Scientist: Which surface of the target does this nanobody cover?

Colleague: A patch of helices, loops and a short strand on a VapC family toxin, from a type II toxin-antitoxin system of Bacteroidales. Every gain or loss we discuss, like every structure, is a computed estimate rather than a measurement.

Scientist: I number each chain sequentially, without an antibody scheme.

The target is: MGRKQHRPHNGTGKATVQIPRVLKRQNVNHIFVDTNVLIGAWSNKKDDRYCLQYLFSLNGKELYISSLSVAQLASVFQKKKTNDEIRDILKELAHRFSILDFTKDDIAVSLKETGADIEDNIQYVISKKKKCYTFVTNNIKDYRVFGDIQVLKPKNIRMIPR

The starting nanobody, our first working design, is: EVQLLESGGGLVQPGGSLRLSCAASGRTFSIKYMAWFRQAPGKERELVSEINIADLAVYADSVKGRFTISRDNSKNTLYLQMNSLKPEDTAVYYCNAFAAYGRKSDDYWGQGTLVTVSS

Folding the sequences together gives this model.
């Protein structure tokens, strides 16, 4: 049993007694990246490109996207890129990210979430399979409605320490 | 709607401490994040610290290790414990709440409380 100096209270402080137990299970090292950041990065948007480069340089972090995001990216690029270019992008995504399945059960669970946008609810529900704490997106307000995650724009990615 | 009222500002010498409070009222069940911002004369408003419903907090680099955000859900009150105060901390401090209900979301702001750190 190791000793830890300056360990924060285990989330059992007075203010946290009323917090649902599921919120205490978030993993601060699991990072979920939204579709719009991926699209931006492969559309040469500076902040989105830098954001992915920064994330790829991190040690001890797990990077996740959903298989829904993969399909969305392919659809967005089908009239802008060749099939070979899209195939190369998808290979890079599969190399750099752990891709989480989008399932029938995710749809059913997402219908019970408080967010108004069904797609955002689905992405949130998928991310919970790996207890992702950090979401990286250009749609801050869409994900802040869930209230139990850290939502970052690409330009603010350095708030995640190395 | 959410209403926010700050208190606890004042004049303090460098190295001193202050505790800010922000009482929330109204539709407080819809609050997802609470935060402290500050605005010094001639500068833009900047985030000082934010806390979510899981009590996970973030801090501006300039205040890390000196300031502690917390809240008491039973009193709907947000706190900022400010230690080792510096003249650079002189600003009007604003309480902020991000609230969401269905498809609607809004930020709510208090009127601010002045903190002056001078020798």
């Amino acid at each position: 049993m190791g000793r830890k100096q300056h360990r924060p209270h285990n989330g059992t402080g007075k203010a946290t007694v009323q917090i649902p137990r599921v919120l205490k299970r978030q993993n601060v090292n699991h990072i979920f990246v939204d579709t719009n950041v991926l699209i931006g990065a492969w559309s040469n948007k500076k902040d989105d490109r830098y954001c992915l480069q920064y994330l790829f340089s991190l040690n001890g972090k797990e990077l996740y996207i959903s298989s829904l995001s993969v399909a969305q990216l392919a659809s967005v690029f089908q009239k802008k890129k060749t099939n070979d270019e899209i195939r190369d992008i998808l290979k890079e995504l599969a190399h750099r990210f752990s891709i989480l399945d989008f399932t029938k059960d995710d749809i059913a669970v997402s219908l019970k979430e408080t967010g108004a946008d069904i797609e955002d609810n689905i992405q949130y529900v998928i991310s919970k399979k790996k207890k992702c704490y950090t979401f990286v997106t250009n749609n801050i307000k869409d994900y802040r409605v869930f209230g139990d995650i850290q939502v970052l724009k690409p330009k603010n990615i350095r708030m995640i320490p190395r | 709607e959410v209403q926010l009222l700050e208190s606890g500002g004042g004049l303090v010498q460098p190295g001193g401490s202050l505790r800010l409070s922000c009482a929330a009222s109204g539709r407080t069940f819809s609050i997802k994040y609470m935060a402290w911002f500050r605005q010094a004369p001639g500068k833009e408003r900047e985030l000082v610290s934010e806390i979510n419903i899981a009590d996970l907090a973030v801090y501006a680099d300039s205040v890390k290790g000196r300031f502690t955000i917390s809240r008491d859900n039973s009193k709907n009150t947000l706190y900022l414990q400010m230690n080792s105060l510096k003249p650079e901390d002189t600003a009007v401090y604003y309480c902020n709440a991000f609230a969401a209900y269905g498809r609607k979301s809004d930020d709510y702001w208090g009127q601010g409380t002045l903190v002056t750190v001078s020798s």

The first trial makes two edits in the binder's CDR2, Asn52→Ser and Leu56→Ile. What happens?

Colleague: Asn52 grazes the target's Tyr133 and its loop from Gly147 to Ile149, while Leu56 rests on Tyr133. The pair ranks lower. No reliable pose emerges, so contacts cannot explain why.

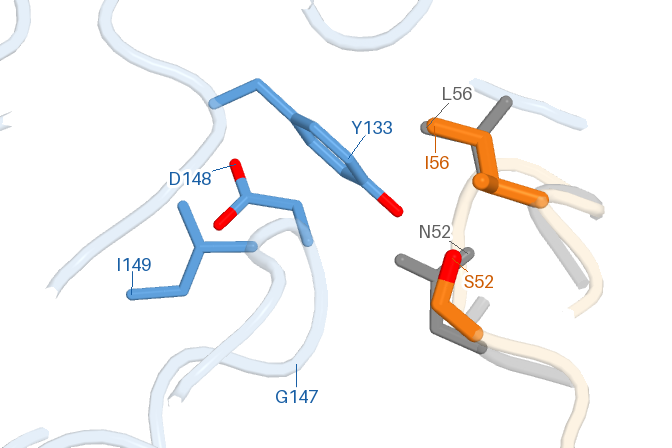
Asn52→Ser and Leu56→Ile on the earlier pose, with old side chains gray, new ones orange, and target Tyr133 and Gly147 to Ile149 blue. Here and below, any dashes link polar atoms that lie close in one sampled model; the discussion ignores those that don't recur across predictions.

Scientist: What about Ala100→Asn, in CDR3?

Colleague: Ala100 sits against the target's Val145. The edit is predicted to weaken binding. The new pose is uncertain, but a polar amide may be a poor neighbor for valine.

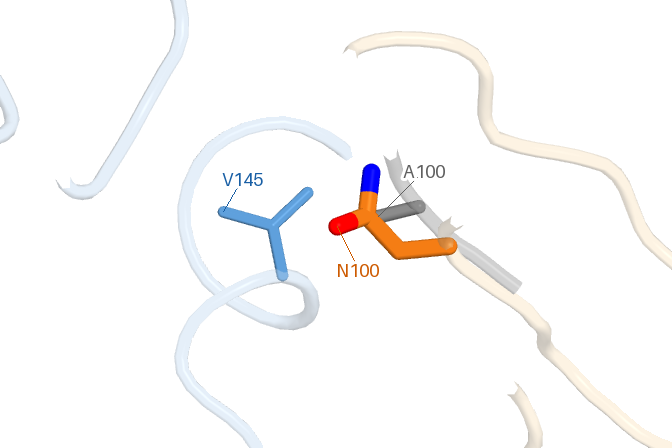
Ala100→Asn beside target Val145.

Scientist: And Asn52→Tyr with Leu56→Val?

Colleague: Asn52 skims the target's Gly147 loop, and Leu56 meets its Tyr133. This variant is predicted to bind worse. Tyrosine might crowd the loop, though with two edits and no dependable pose, that is a guess.

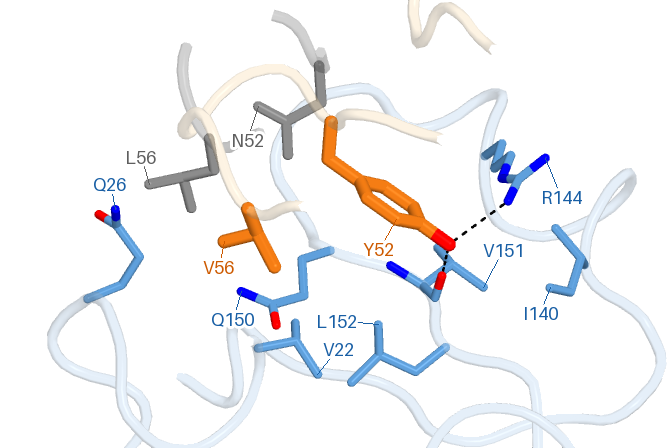
Asn52→Tyr and Leu56→Val, with target residues including Gln26, Arg144 and Gln150.

Scientist: How does Val58→Thr fare with Phe98→Gln?

Colleague: Val58, in CDR2, touches the target's Met159, and Phe98, in CDR3, lies across its helical residues Lys141, Arg144 and Val145. The edits are predicted to diminish binding. The pose is unresolved, but both make a nonpolar contact more polar, which may be the cost.

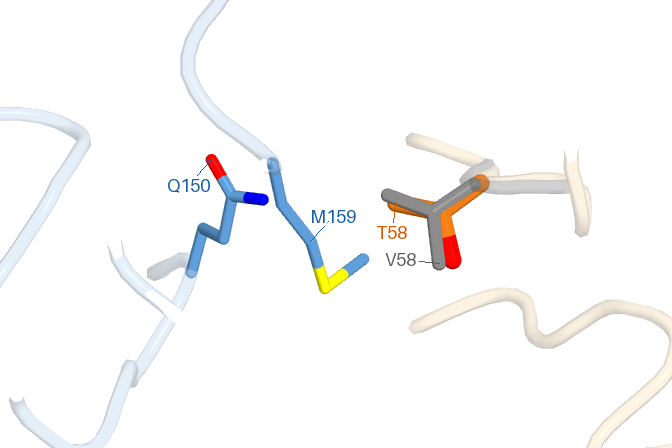
Val58→Thr on the earlier pose, with target Gln150 and Met159.

Scientist: What do Arg103→His and Ser105→Gly do in CDR3?

Colleague: Arg103 hydrogen-bonds to the backbone of the target's Ala116, and Ser105 brushes its Lys141 and Val145. This variant ranks higher and becomes the working design. The binder shifts, with His103 resting on target Gly115 and Ala116 and Gly105 still making only slight contact. A compact ring may suit that loop of small residues, or glycine may let CDR3 settle differently.

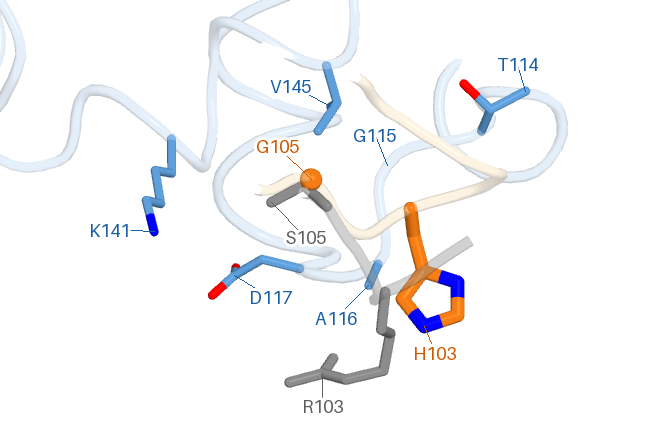
Arg103→His and Ser105→Gly, with target Thr114 to Asp117, Lys141 and Val145.

Scientist: What does Ala100→Asn do on this background?

Colleague: Ala100 still meets the target's Val145. The edit again ranks lower, with no trustworthy pose. The suspected mismatch with valine seems to outlast the nearby changes.

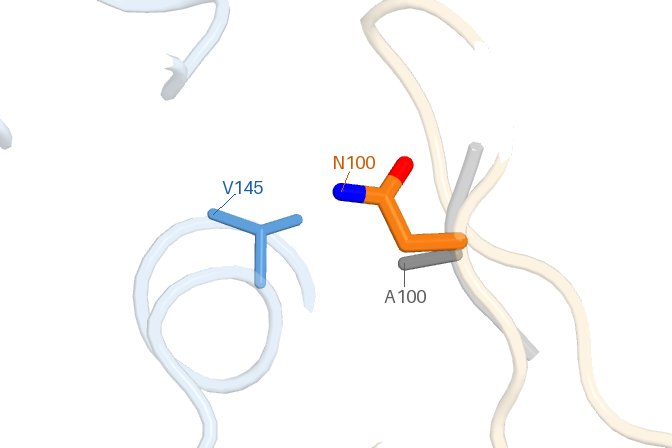
Ala100→Asn with target Val145.

Scientist: And Phe98→Ile alone?

Colleague: The ring covers the target's Lys141, Arg144 and Val145. Replacing it is predicted to weaken binding greatly. The pose is unclear, but being hydrophobic is apparently not enough. A broad, flat ring probably spans valine and the carbon stems of lysine and arginine better than a branched chain can.

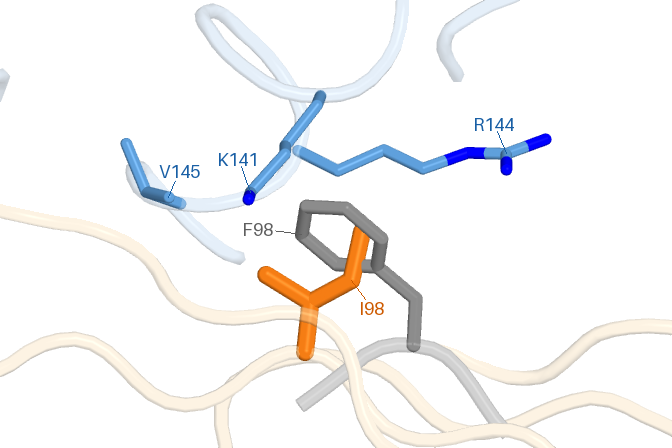
Phe98→Ile with target Lys141, Arg144 and Val145.

Scientist: Suppose Tyr33→Ile comes with Leu56→Phe?

Colleague: Tyr33, in CDR1, lies against the target's Arg144 and Gly147 and hydrogen-bonds to its Ile149 backbone. Leu56 contacts target Tyr133. The variant ranks far lower and cannot be placed reliably. Isoleucine has neither tyrosine's ring nor its hydroxyl, a plausible cause, though Phe56 may contribute.

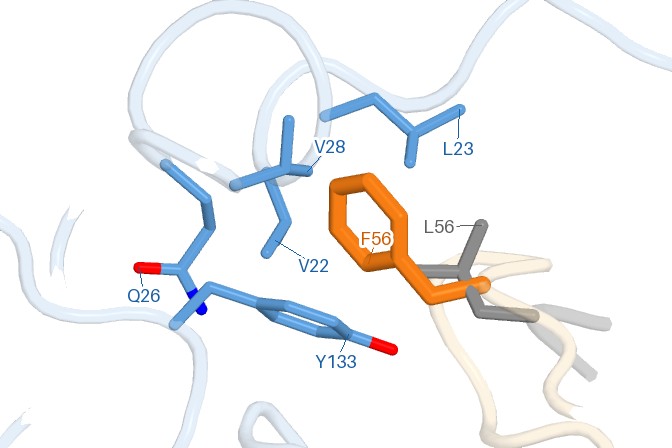
Leu56→Phe with target Val22, Leu23, Gln26, Val28 and Tyr133.

Scientist: What about Phe98→Ile together with His103→Ile?

Colleague: Phe98 sits on the target's Arg144 helix, and His103 on its Gly115 and Ala116. Predicted binding is much worse, with no settled pose. The Phe98 edit already carries a large penalty alone, so this says little about position 103.

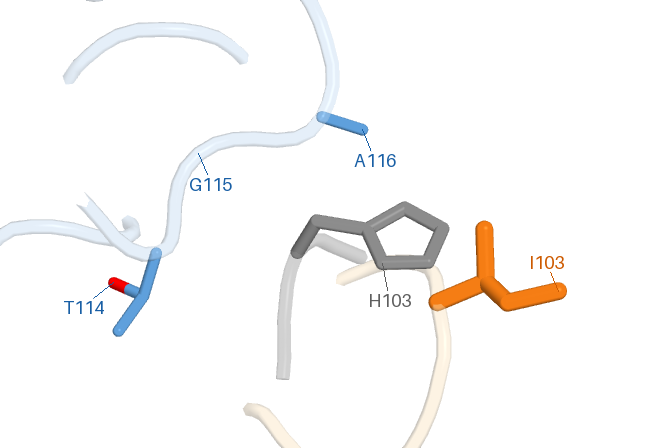
His103→Ile on the earlier pose, with target Thr114, Gly115 and Ala116.

Scientist: And Asn52→Leu with Tyr59→Ala?

Colleague: Both CDR2 residues make glancing contacts, Asn52 around the target's Gly147 loop and Tyr59 with its Met159. The pair is predicted to diminish binding sharply. Such light contacts don't explain that, and there is no reliable new pose. Either residue might support the shape of CDR2.

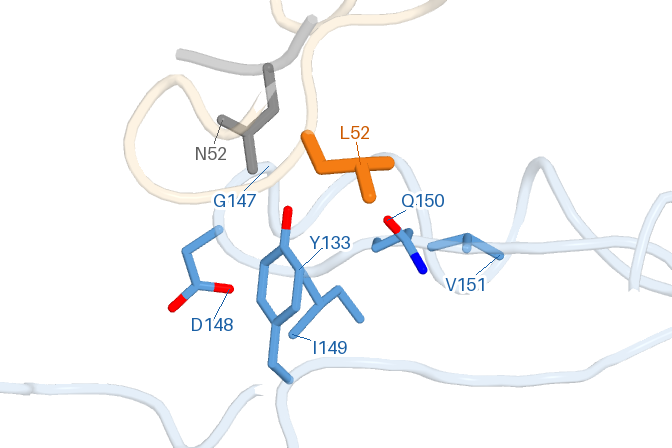
Asn52→Leu on the earlier pose, with target Tyr133 and Gly147 to Val151.

Scientist: How about Leu56→Trp and Gly102→Val?

Colleague: Leu56 leans on the target's Tyr133, while Gly102, in CDR3, skims its Thr114 and Val145. The result ranks lower. In a shifted pose, Trp56 keeps Tyr133 and adds target Pro20, Leu23, Gln26 and Val28. Val102 grazes only Thr114, whose backbone now hydrogen-bonds to the binder's His103. The added bulk may force a less favorable fit despite the extra contacts.

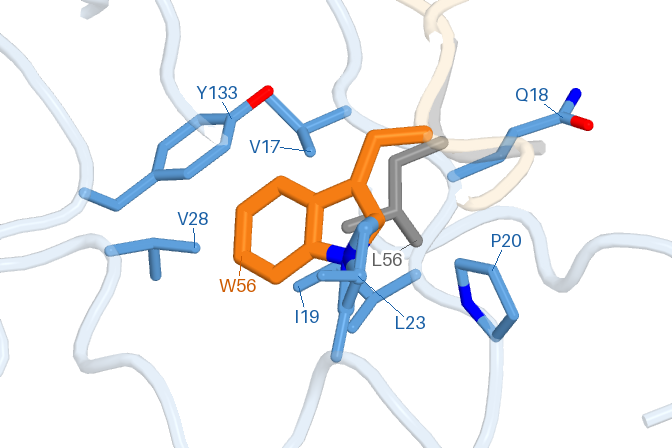
Leu56→Trp, with the old binder laid onto the new pose, near target Pro20, Leu23, Val28 and Tyr133.

Scientist: What does Leu56→Gln do alone?

Colleague: Leucine's partner is again the target's Tyr133. This edit is predicted to boost binding and joins the working design. As the pose shifts, Gln56 lies against target Arg25 and Tyr133 and hydrogen-bonds to the Gln26 backbone. The binder's Asn52 and Ala54 gain hydrogen bonds to target Asp148 and Arg25, respectively, while Phe98 loses target Lys141. Glutamine probably suits the site because its stem can pack while its amide reaches polar partners.

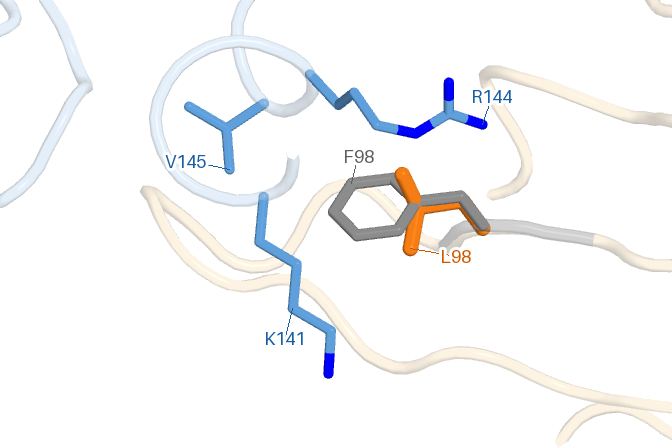
Phe98→Leu, from a separate trial, on the earlier pose with target Lys141, Arg144 and Val145.

Scientist: Just before that trial, while the working design still has Leu56, comes Tyr59→Asn with Phe98→Leu. How does it compare with that design?

Colleague: Tyr59 brushes the target's Met159, and Phe98 covers its Lys141, Arg144 and Val145. The pair ranks far lower and has no dependable pose. That fits a need for the ring at 98, although the Tyr59 edit could share the cost. Neither is kept, so Leu56→Gln is the only addition from these two trials.

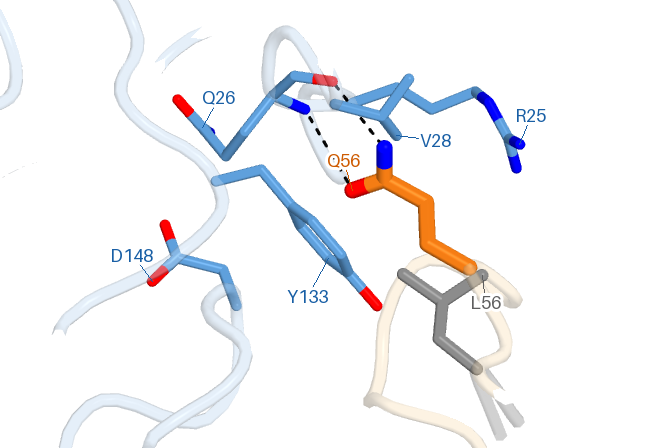
Leu56→Gln with target Arg25, Gln26, Val28, Tyr133 and Asp148.

Scientist: With Gln56 in place, what do Ile53→Thr and Ala100→Asn do?

Colleague: Ile53, in CDR2, nestles against the target's Leu23, Gly147 and Asp148 and shares a backbone hydrogen bond with Gly147. Ala100 meets target Val145. The variant is predicted to bind far worse. Thr53 keeps that bond and adds another to Gly147, but loses the packing. Asn100 stays on Val145, Phe98 regains target Lys141, and His103 loses target Gly115. The extra bond may not repay the lost nonpolar contact, though Asn100 is also suspect.

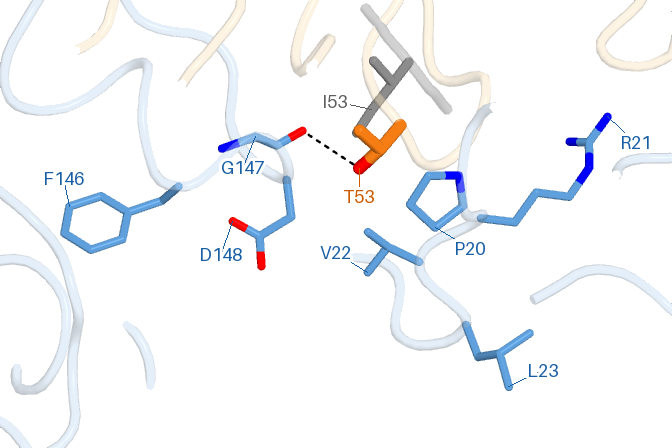
Ile53→Thr with target Pro20 to Leu23 and Phe146 to Asp148.

Scientist: And Ile53→Thr with His103→Arg?

Colleague: Ile53 has those same contacts, and His103 rests on the target's Gly115 and Ala116. This pair ranks far lower too. Thr53 hydrogen-bonds to target Gly147 but loses the backbone pairing and packing, while Arg103 bonds to the target backbone from Glu113 to Gly115. Two large drops involving Thr53 suggest that isoleucine matters, although neither isolates it.

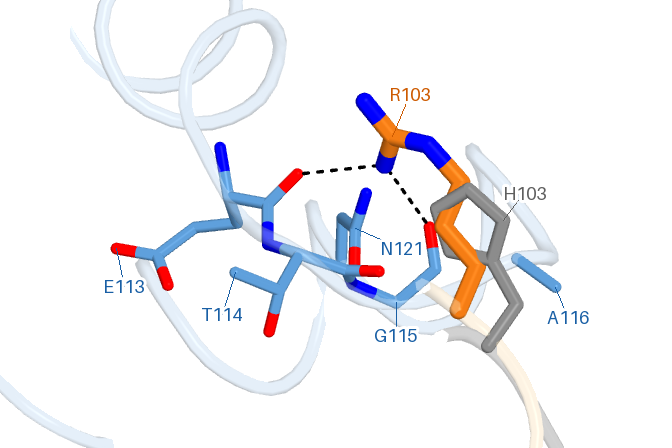
His103→Arg with target Glu113 to Ala116 and Asn121.

Scientist: What about Phe29→Ser with Ala100→Asn?

Colleague: Phe29, in CDR1, has no lasting contact with the target, and Ala100 touches its Val145. Binding is predicted to weaken. Ser29 finds no steady partner and Asn100 remains on Val145. Again Phe98 regains target Lys141 and His103 loses target Gly115, hinting that the larger Asn100 nudges CDR3.

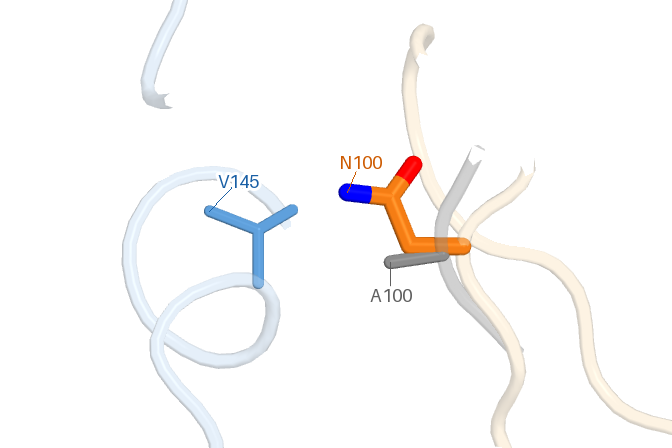
Ala100→Asn next to target Val145.

Scientist: How do Ala57→Thr and Val58→Leu fare in CDR2?

Colleague: Ala57 grazes the target's Tyr133, and Val58 contacts its Tyr133, Gln150 and Met159. The pair is predicted to strengthen binding and enters the working design. The Thr57 backbone hydrogen-bonds to Gln150, and Leu58 lies against target Leu152 and Met159. The binder's Gln56 gains a bond to target Gln26, Asn52 and Ala54 trade hydrogen bonds for packing, and Tyr33 loses its packing against target Ile149. Leucine's longer reach may suit this nonpolar patch, but either edit could be responsible.

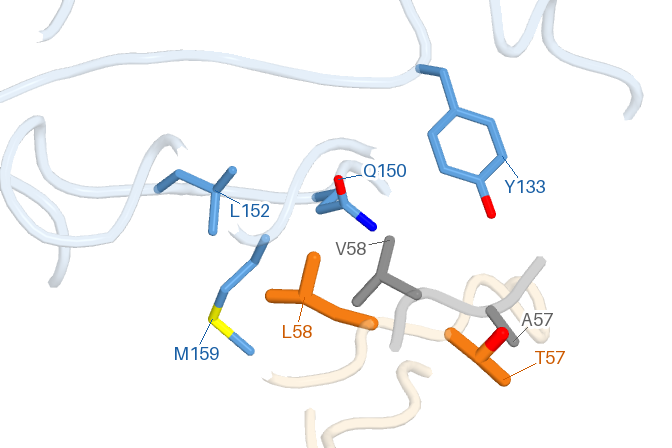
Ala57→Thr and Val58→Leu with target Tyr133, Gln150, Leu152 and Met159.

Scientist: Which design is best overall?

Colleague: The one carrying Leu56→Gln, Ala57→Thr, Val58→Leu, Arg103→His and Ser105→Gly. It ranks far higher than the start, and its interface is predicted with confidence.

Its sequence is: EVQLLESGGGLVQPGGSLRLSCAASGRTFSIKYMAWFRQAPGKERELVSEINIADQTLYADSVKGRFTISRDNSKNTLYLQMNSLKPEDTAVYYCNAFAAYGHKGDDYWGQGTLVTVSS

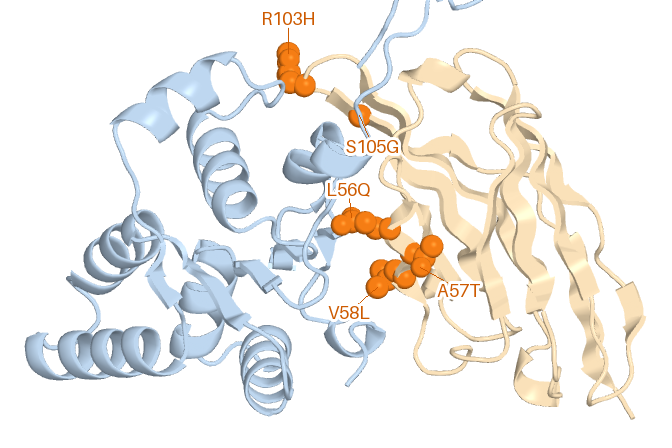
The final complex, with the target pale blue, the binder pale orange and the changed side chains as orange spheres.

Scientist: So what does this target want from a binder?

Colleague: The predictions favor aromatic rings at binder positions 33 and 98, around the target's Arg144, which also forms a salt bridge with the binder's unedited Glu50. In CDR2, they favor nonpolar Ile53 against the target's Gly147 loop, glutamine at 56 to combine packing with hydrogen bonds, and Thr57 with Leu58 along the target's Gln150, Leu152 and Met159. In CDR3, they favor small Ala100 against target Val145, and His103 paired with Gly105.

They argue against losing the ring at 98 or putting asparagine at 100. Less firmly, because the edits come in pairs, they disfavor replacing Tyr33, Asn52, Ile53 or Tyr59, or placing a bulky aromatic at 56. Extra contacts alone do not ensure better predicted binding.